# Fitting a nanobody to the helices of an Hpt domain

How does a binder cover a patch of leucines when acids and bases crowd around it? Nonpolar side chains favor burial, but a charge that loses its water needs a partner in return. This is the problem posed by a helical surface on an Hpt domain-containing protein from Dyella sp.

Target sequence: MSPTNVNPASFARSAEVRKIFIRSCEADLRAILHAWEQQDKDDLLKRLHALKGALIVFRAGDAAALCEQFEEDLRKHSLPACEGALLQLDRALRDLIDSYQ

Starting nanobody: DVQLVESGGGLVQPGGSLRLSCAASGRSLELLNMGWFRQAPGKAREFVVAISRFGKTYDAVSLEGRFTISRDNAKNTVYLQINSLRPEDTAVYYCASQTLSSDGSLPPEKNYAYWGQGTLVTVSS

Computed backbone of the complex, before any changes:
Amino acid sequence: MSPTNVNPASFARSAEVRKIFIRSCEADLRAILHAWEQQDKDDLLKRLHALKGALIVFRAGDAAALCEQFEEDLRKHSLPACEGALLQLDRALRDLIDSYQ
Amino acid sequence: DVQLVESGGGLVQPGGSLRLSCAASGRSLELLNMGWFRQAPGKAREFVVAISRFGKTYDAVSLEGRFTISRDNAKNTVYLQINSLRPEDTAVYYCASQTLSSDGSLPPEKNYAYWGQGTLVTVSS
């Protein structure tokens, strides 16, 4: 039984639950941008990991993959070199947020 | 840190138009809420127009829609189009950016962390 006593697609379609998810995504994006501005790589990795988990649950797989790629980039490169990954995630989350408006 | 450099100011006649540019470096403008402010001689700096990183624009109602902000992400540049220029539009115009994490209102000056040097617009008959 998928995870499954709650169908993730059905769960994700409740208007109330989707609004809570979207507000959580907005807060997470804001926290990620703050961590980036503070150059706090450890906080950034922590927040990306948590956001990725929520995105998988809500079947936002493309955005979850961008979180994972950003995490990998952060482990290998300096913060300035990762701005492209931040930009890609920001665009994906903005598009996701807009799709529920 | 982001660095902002305004250009395009100058002397114009009333009724004319002018386009100001704000070139950004150090960070992609696409991540930033951006605004234009102005300071006339002897007056406080005031809000003119802003664009959120989501692309939504805001303008001061008192300016009657004569001021339009736009953004070119490829050039990392924000523009201010000023139409139907009046002598009271004479001011130093400043480009400014909020922090990446800002979710606050776009008009309050206190929400902006990074500022350009300003460019002077003079409207004179």
């Amino acid at each position: 039984m998928s995870p499954t006593n709650v169908n993730p697609a059905s769960f994700a379609r409740s208007a109330e639950v989707r609004k809570i998810f979207i507000r959580s995504c907005e807060a997470d994006l804001r926290a990620i941008l703050h961590a980036w501005e503070q150059q706090d790589k450890d906080d950034l990795l922590k927040r990306l990991h948590a956001l990725k988990g929520a995105l998988i649950v809500f079947r936002a797989g493309d955005a979850a993959a961008l979180c994972e790629q950003f995490e990998e980039d952060l482990r290998k490169h300096s913060l300035p070199a990762c701005e492209g990954a931040l930009l890609q995630l920001d665009r994906a989350l903005r598009d996701l947020i807009d799709s529920y408006q | 840190d982001v660095q902002l450099v305004e250009s395009g100011g100058g002397l114009v006649q009333p009724g004319g138009s002018l386009r100001l540019s704000c070139a950004a470096s150090g960070r992609s403008l696409e991540l930033l809420n951006m605004g234009w402010f102005r300071q006339a001689p002897g007056k406080a700096r005031e809000f003119v127009v802003a664009i959120s990183r989501f692309g939504k624009t805001y303008d001061a109602v008192s300016l009657e829609g004569r001021f339009t902000i736009s953004r070119d992400n490829a050039k990392n540049t924000v523009y201010l189009q000023i139409n139907s220029l009046r002598p009271e539009d004479t001011a130093v115009y400043y480009c400014a950016s909020q922090t990446l994490s800002s979710d606050g209102s776009l008009p309050p000056e206190k929400n902006y962390a990074y500022w350009g040097q300003g460019t002077l617009v003079t409207v004179s008959s």

Numbering runs sequentially along each chain, not by an antibody scheme. Nothing here is measured at the bench: every structure and every effect on binding is a model's prediction.

The nanobody begins with its CDR1 loop against the target's Glu83, Leu86, Leu87, Asp90, Arg91 and Arg94. CDR2 also meets Asp90 and Arg94, while CDR3 reaches the target's Arg30, His34, Trp36 and Glu37. Each mutant is made from the running best, initially this design, and compared with it. All substitutions are in the binder.

## Glu30 to Ala, Leu31 to Ile, Ser101 to Gly

What happens if CDR1 trades an acid for alanine and reshapes a leucine, while CDR3 takes a glycine? Computed binding goes down. Beforehand, Glu30 forms salt bridges with the target's Arg91 and Arg94, Leu31 rests against its Glu83, Leu86, Leu87 and Asp90, and Ser101 meets its His34. The mutant has no reliable placement, and no single substitution can be blamed.

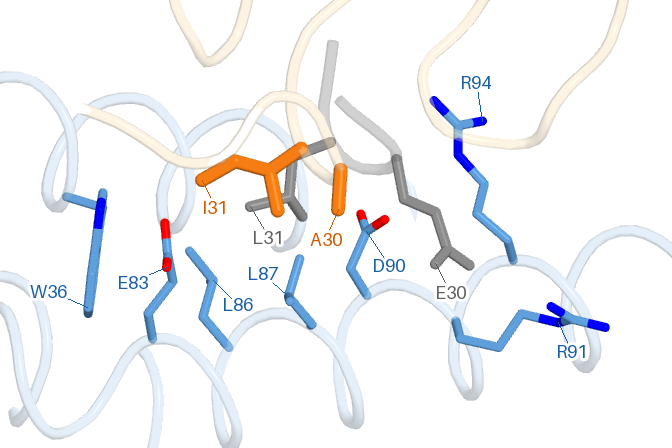
Leu31 to Ile and Glu30 to Ala near the target's Leu86, Leu87, Arg91 and Arg94, with old side chains gray, new ones orange and target residues blue. In every panel, a dashed line is a polar contact in that particular model; a bond that most other predictions lack is treated as absent in the text.

## Glu30 to Ser, Ser101 to His

How about serine at 30 and histidine at 101? This is a poorer predicted binder. Serine cannot form Glu30's salt bridges, and histidine adds a ring where Ser101 meets the target's His34. Without a dependable pose, neither effect can be checked.

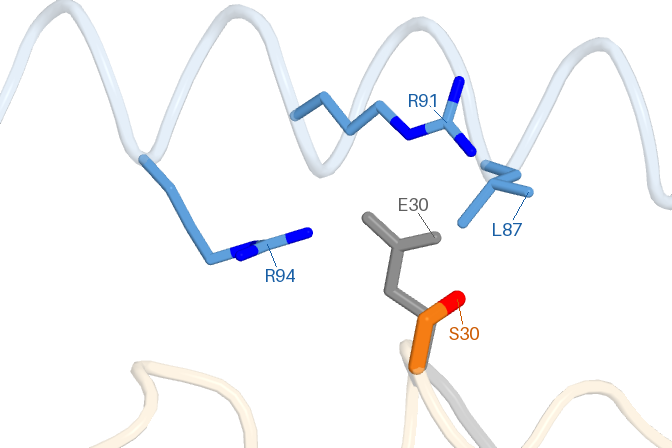
Glu30 to Ser, overlaid on the earlier pose, beside the target's Leu87, Arg91 and Arg94.

## Glu30 to Lys

And if the charge at 30 is reversed? Computed binding stays about level. Lys30 gives up the target's arginines and lies against its Glu83. The binder's Phe54 gains contact with the target's Leu87, Asp90 and Arg91, while Leu31 loses the target's Asp90 and Asp103 stops packing against its Arg30. Glu30's salt bridges therefore seem replaceable, although the running best stays unchanged.

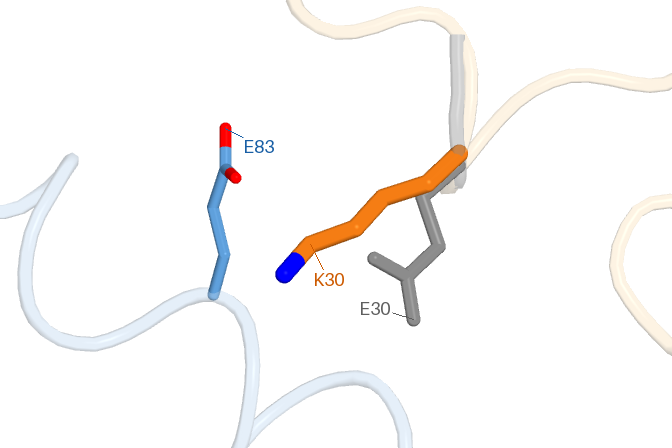
Glu30 to Lys beside the target's Glu83, with the old binder overlaid on the new pose.

## Arg27 to Met, Leu31 to Pro, Leu100 to Val

What do methionine and proline in CDR1 do alongside valine in CDR3? Computed binding falls. Arg27 only grazes the target, but Leu31 sits on its leucines and Leu100 on its Trp36 and Glu37. Proline constrains the backbone and valine shortens the reach, so either could disturb packing, though the new arrangement is uncertain.

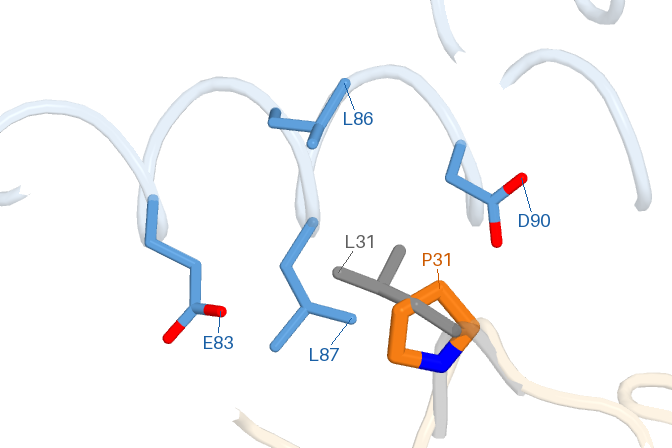
Leu31 to Pro, overlaid on the earlier pose, near the target's Glu83, Leu86, Leu87 and Asp90.

## Glu30 to Ser, Leu31 to Trp, Ser101 to Leu

Suppose 30 becomes serine while 31 and 101 grow into larger nonpolar residues? The result is a poorer predicted binder, with no trustworthy pose. Tryptophan may be too bulky for Leu31's place against the target's Leu86 and Leu87, and leucine may crowd its His34.

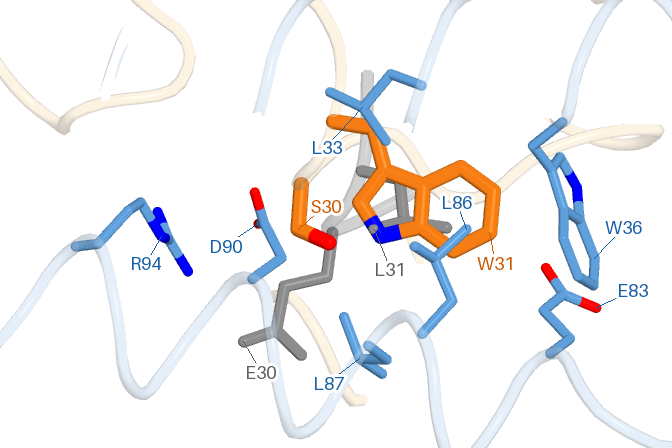
Leu31 to Trp and Glu30 to Ser near the target's Leu33, Leu86, Leu87 and Arg94.

## Thr99 to Ser

Does one methyl group in CDR3 matter? Computed binding hardly moves, and the running best stands. Thr99 lies against the target's Glu37, and serine keeps its hydroxyl, but the mutant's placement is too uncertain to show whether the contact survives.

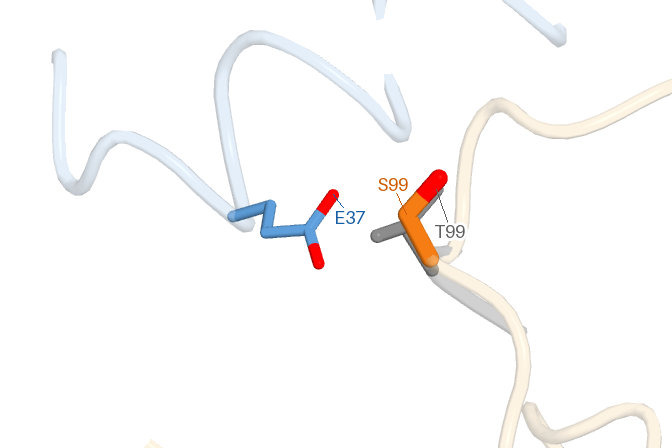
Thr99 to Ser with the target's Glu37.

## Gly26 to Arg, Arg53 to Phe, Thr99 to Leu

What if CDR1 gains an arginine while CDR2 and CDR3 each gain a nonpolar residue? Computed binding goes down. Gly26 has no lasting target contact and Thr99 meets the target's Glu37, while Arg53 forms a salt bridge with its Asp90. Phenylalanine cannot replace that pairing, a plausible cost, although no reliable structure confirms it.

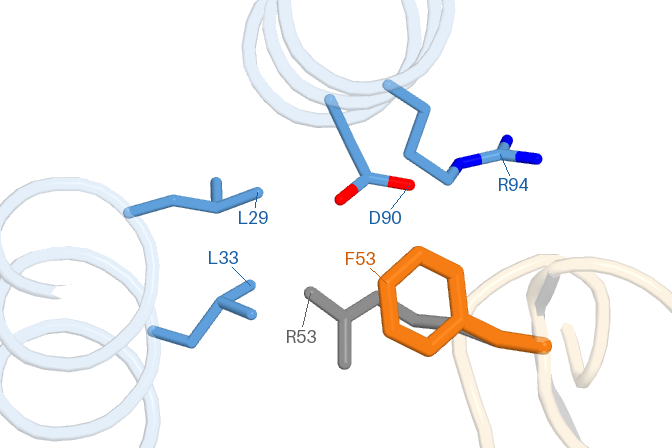
Arg53 to Phe, overlaid on the earlier pose, near the target's Leu33, Asp90 and Arg94.

## Leu32 to Tyr, Phe54 to Tyr, Ser101 to Gly

How do two tyrosines and a glycine, one in each loop, fare? Computed binding goes up, and this mutant becomes the running best. Tyr32 brushes the target's Glu37, where Leu32 had no steady partner, and Tyr54 keeps Phe54's contact with the target's Arg94. Gly101 trades packing on the target's His34 for light contact with its Arg30 and Leu33. In CDR1, Ser28 gains the target's Leu87, while Glu30 comes near its like-charged Asp90. Tyrosine's hydroxyl plausibly suits this polar rim, but the three substitutions share the credit.

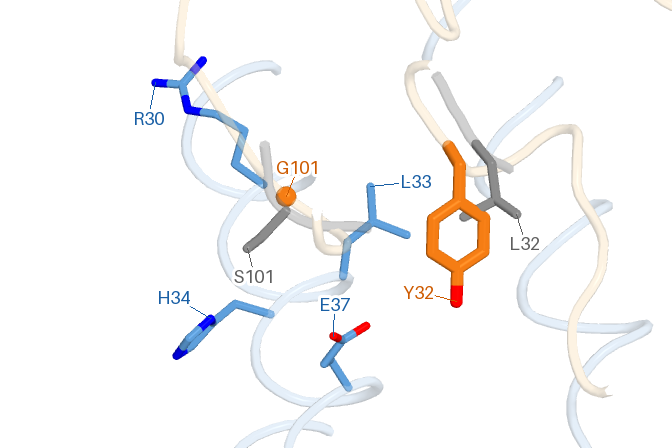
Ser101 to Gly and Leu32 to Tyr near the target's Arg30, Leu33, His34 and Glu37.

## Arg27 to Tyr, Arg53 to Asp

What follows when these two arginines become an aromatic and an acid? Computed binding drops steeply, and no clear pose emerges. Arg27 only skims the target's Trp36 and Glu83, whereas Arg53 rests on its Leu33 and pairs with its Asp90. Aspartate would turn that attraction into repulsion, making it the likelier cause.

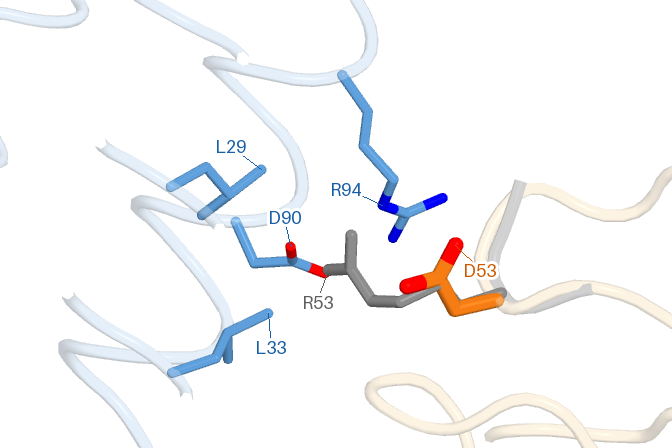
Arg53 to Asp, overlaid on the earlier pose, near the target's Leu33, Asp90 and Arg94.

## Arg27 to His, Tyr32 to Glu, Tyr114 to Asn

What about histidine and glutamate in CDR1, with asparagine in CDR3? This is a much poorer predicted binder. In the running best, Tyr114 hydrogen-bonds to the target's Glu37, Tyr32 lies near that acid, and Arg27 makes only glancing contacts. Asparagine may fall short and Glu32 may repel the target's Glu37, but the mutant cannot be placed reliably.

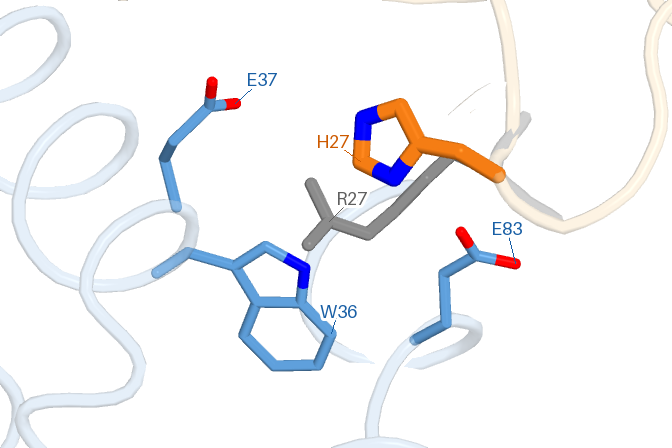
Arg27 to His, overlaid on the earlier pose, near the target's Trp36, Glu37 and Glu83.

## Glu30 to Ala, Thr99 to Ser

What happens when both 30 and 99 are trimmed? Computed binding rises sharply, giving a new running best. Glu30's salt bridges disappear, but so does its uncomfortable closeness to the target's Asp90, and Ala30 settles on the target's Leu87 as Ser28 leaves it. Leu31 gains the target's Leu33 and Leu86, Arg27 hydrogen-bonds to the backbone of its Glu37, and Arg53 no longer crowds its Arg94.

Ser99, like Thr99, only grazes the target's Glu37 and made little difference alone earlier. This points toward alanine letting CDR1 seat more snugly, without proving it.

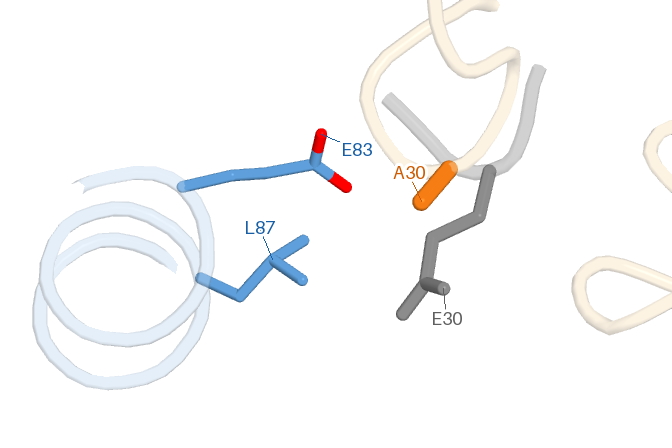
Glu30 to Ala near the target's Glu83 and Leu87, with the old binder overlaid on the new pose.

## Ser28 to Asp, Gly101 to Asp

What does an extra acid in each of CDR1 and CDR3 bring? A large fall in computed binding. Ser28 hydrogen-bonds to the target's Glu83, which aspartate would tend to repel. Gly101 skirts the target's Arg30, Leu33 and His34, where room may be scarce. Both explanations are inferences, since the pose is unresolved.

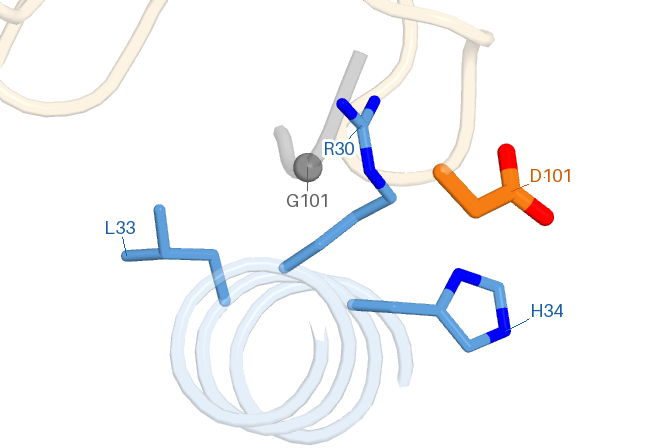
Gly101 to Asp near the target's Arg30, Leu33 and His34.

## Leu31 to Ile

Does moving one branch of a side chain make a difference? It yields a better predicted binder, which is carried forward. Ile31 touches the same target residues as Leu31: Leu33, Leu86, Leu87 and Asp90. Elsewhere, Tyr54 gains the target's Arg91 and Asp103 stops packing on its Arg30. A closer fit of shape is plausible, though the contacts do not establish it.

The running best now holds all three substitutions of the first mutant, which was a poorer predicted binder. Their effects evidently depend on the surrounding residues.

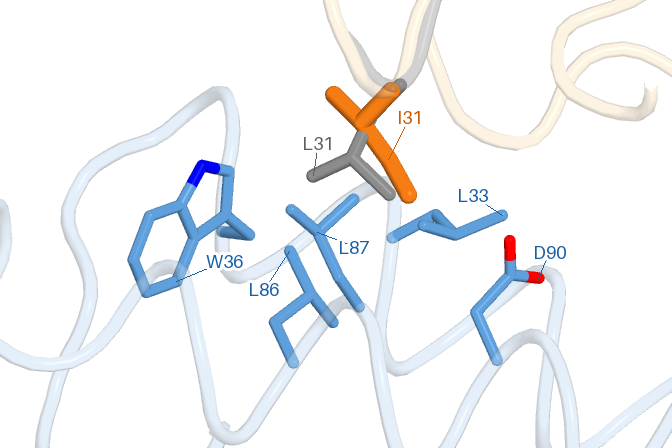
Leu31 to Ile among the target's Leu33, Leu86, Leu87 and Asp90.

## Ser28 to Tyr, Gly101 to Ser

What if 28 takes a ring and 101 regains its serine? Computed binding goes down a long way, with no credible pose. Tyrosine may be too long to keep Ser28's hydrogen bond to the target's Glu83, and serine adds bulk near its His34. Both losses involving this pair alter 28 and 101 together, so their roles remain entangled.

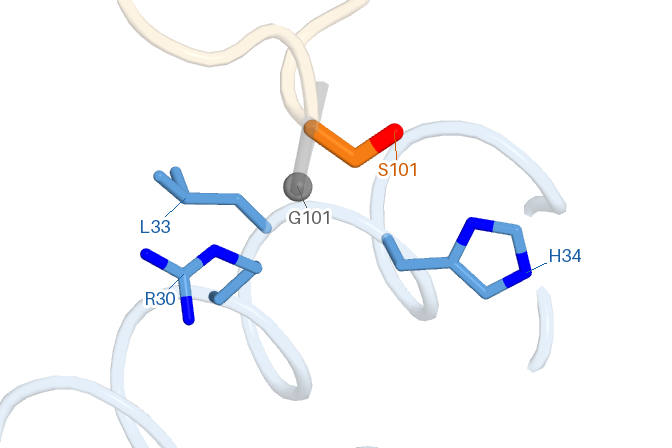
Gly101 to Ser near the target's Arg30, Leu33 and His34.

## Ile31 to Leu, Arg53 to Leu

How does leucine serve at both 31 and 53? The mutant is a far poorer predicted binder and has no settled placement. Leu31 undoes the earlier gain against the target's leucines, and Leu53 removes the salt bridge to its Asp90. Every replacement of Arg53 accompanies a decline, suggesting the bridge matters, though none is made alone.

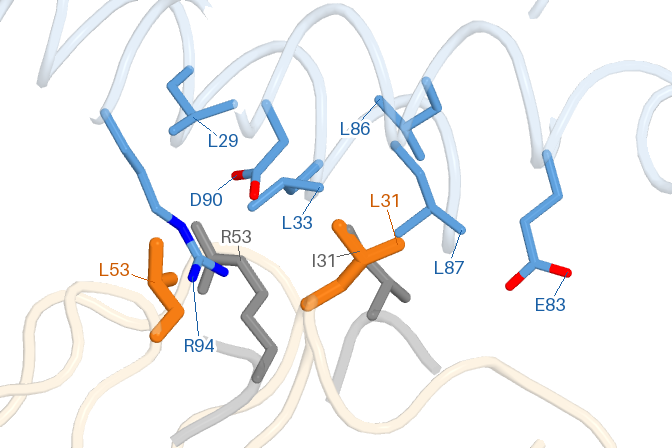
Ile31 to Leu and Arg53 to Leu near the target's Leu33, Leu86, Leu87 and Asp90.

## Ser52 to Asp, Gln98 to Arg, Pro107 to Asp

What do three new charges in CDR2 and CDR3 do? Computed binding goes up, and all three are kept. None of the old residues touches the target steadily, and among the new ones only Asp52 does, lightly, at the target's Arg94. Asp103 also regains packing on the target's Arg30. Charge attraction or altered loop shape may help, but the contacts explain little.

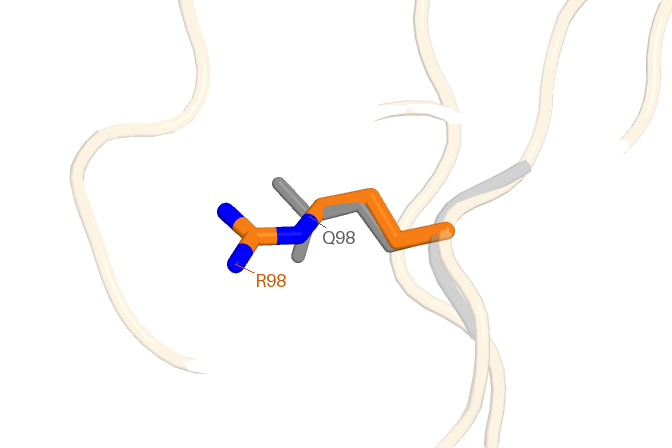
Gln98 to Arg, with no target residue close enough to draw.

## Pro108 to Glu, Glu109 to Pro

And if two CDR3 neighbors swap places? Computed binding is essentially unchanged, so the running best remains. Neither position has a steady target contact before or after, and the net charge is the same.

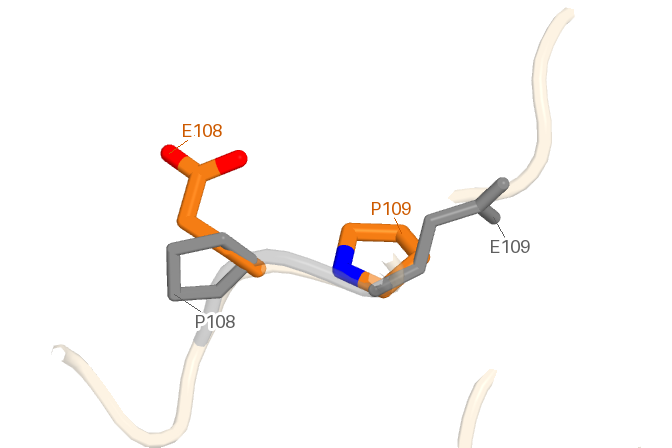
Pro108 to Glu and Glu109 to Pro, with no target residue close enough to draw.

## What this target wants

The best design overall carries Ala30, Ile31, Tyr32, Asp52, Tyr54, Arg98, Ser99, Gly101 and Asp107. It is a far better predicted binder than the start, with a confidently modelled interface.

Final nanobody: DVQLVESGGGLVQPGGSLRLSCAASGRSLAIYNMGWFRQAPGKAREFVVAIDRYGKTYDAVSLEGRFTISRDNAKNTVYLQINSLRPEDTAVYYCASRSLGSDGSLDPEKNYAYWGQGTLVTVSS

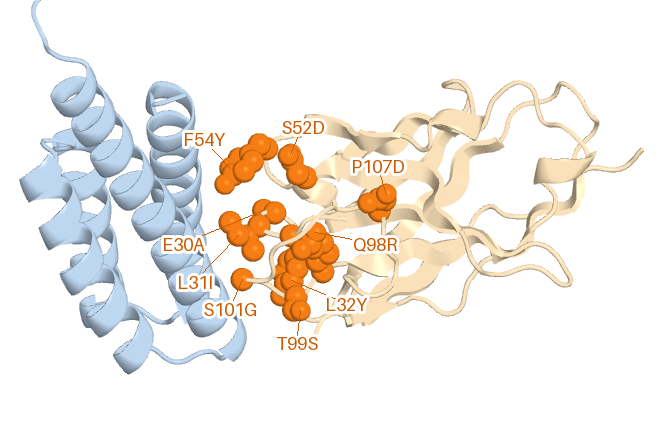
The final complex, with the target pale blue, the binder pale orange and side chains that differ from the start as orange spheres.

The predictions favor a compact nonpolar center. Isoleucine at 31, the one gain traced to a single substitution, covers the target's Leu33, Leu86 and Leu87. Ala30 adds contact with the target's Leu87, and Leu100 with its Leu33.

Around that center, they favor partners for the target's acids. Its Asp90 takes a salt bridge from Arg53 and a hydrogen bond from Tyr54, which also lies against the target's Arg91 and Arg94. Its Glu37 hydrogen-bonds with Tyr32, Tyr114 and the backbone of Leu100, and through its own backbone with Arg27. Its Glu83 pairs with Ser28. At the edge, the binder's Asp103 rests on the target's Arg30.

With less certainty, because these substitutions come in groups, the predictions argue against acids at 28, 32 or 53, any loss of Arg53, tryptophan or proline at 31, and added bulk at 28 or 101. They favor close packing and well-partnered target acids over keeping every salt bridge.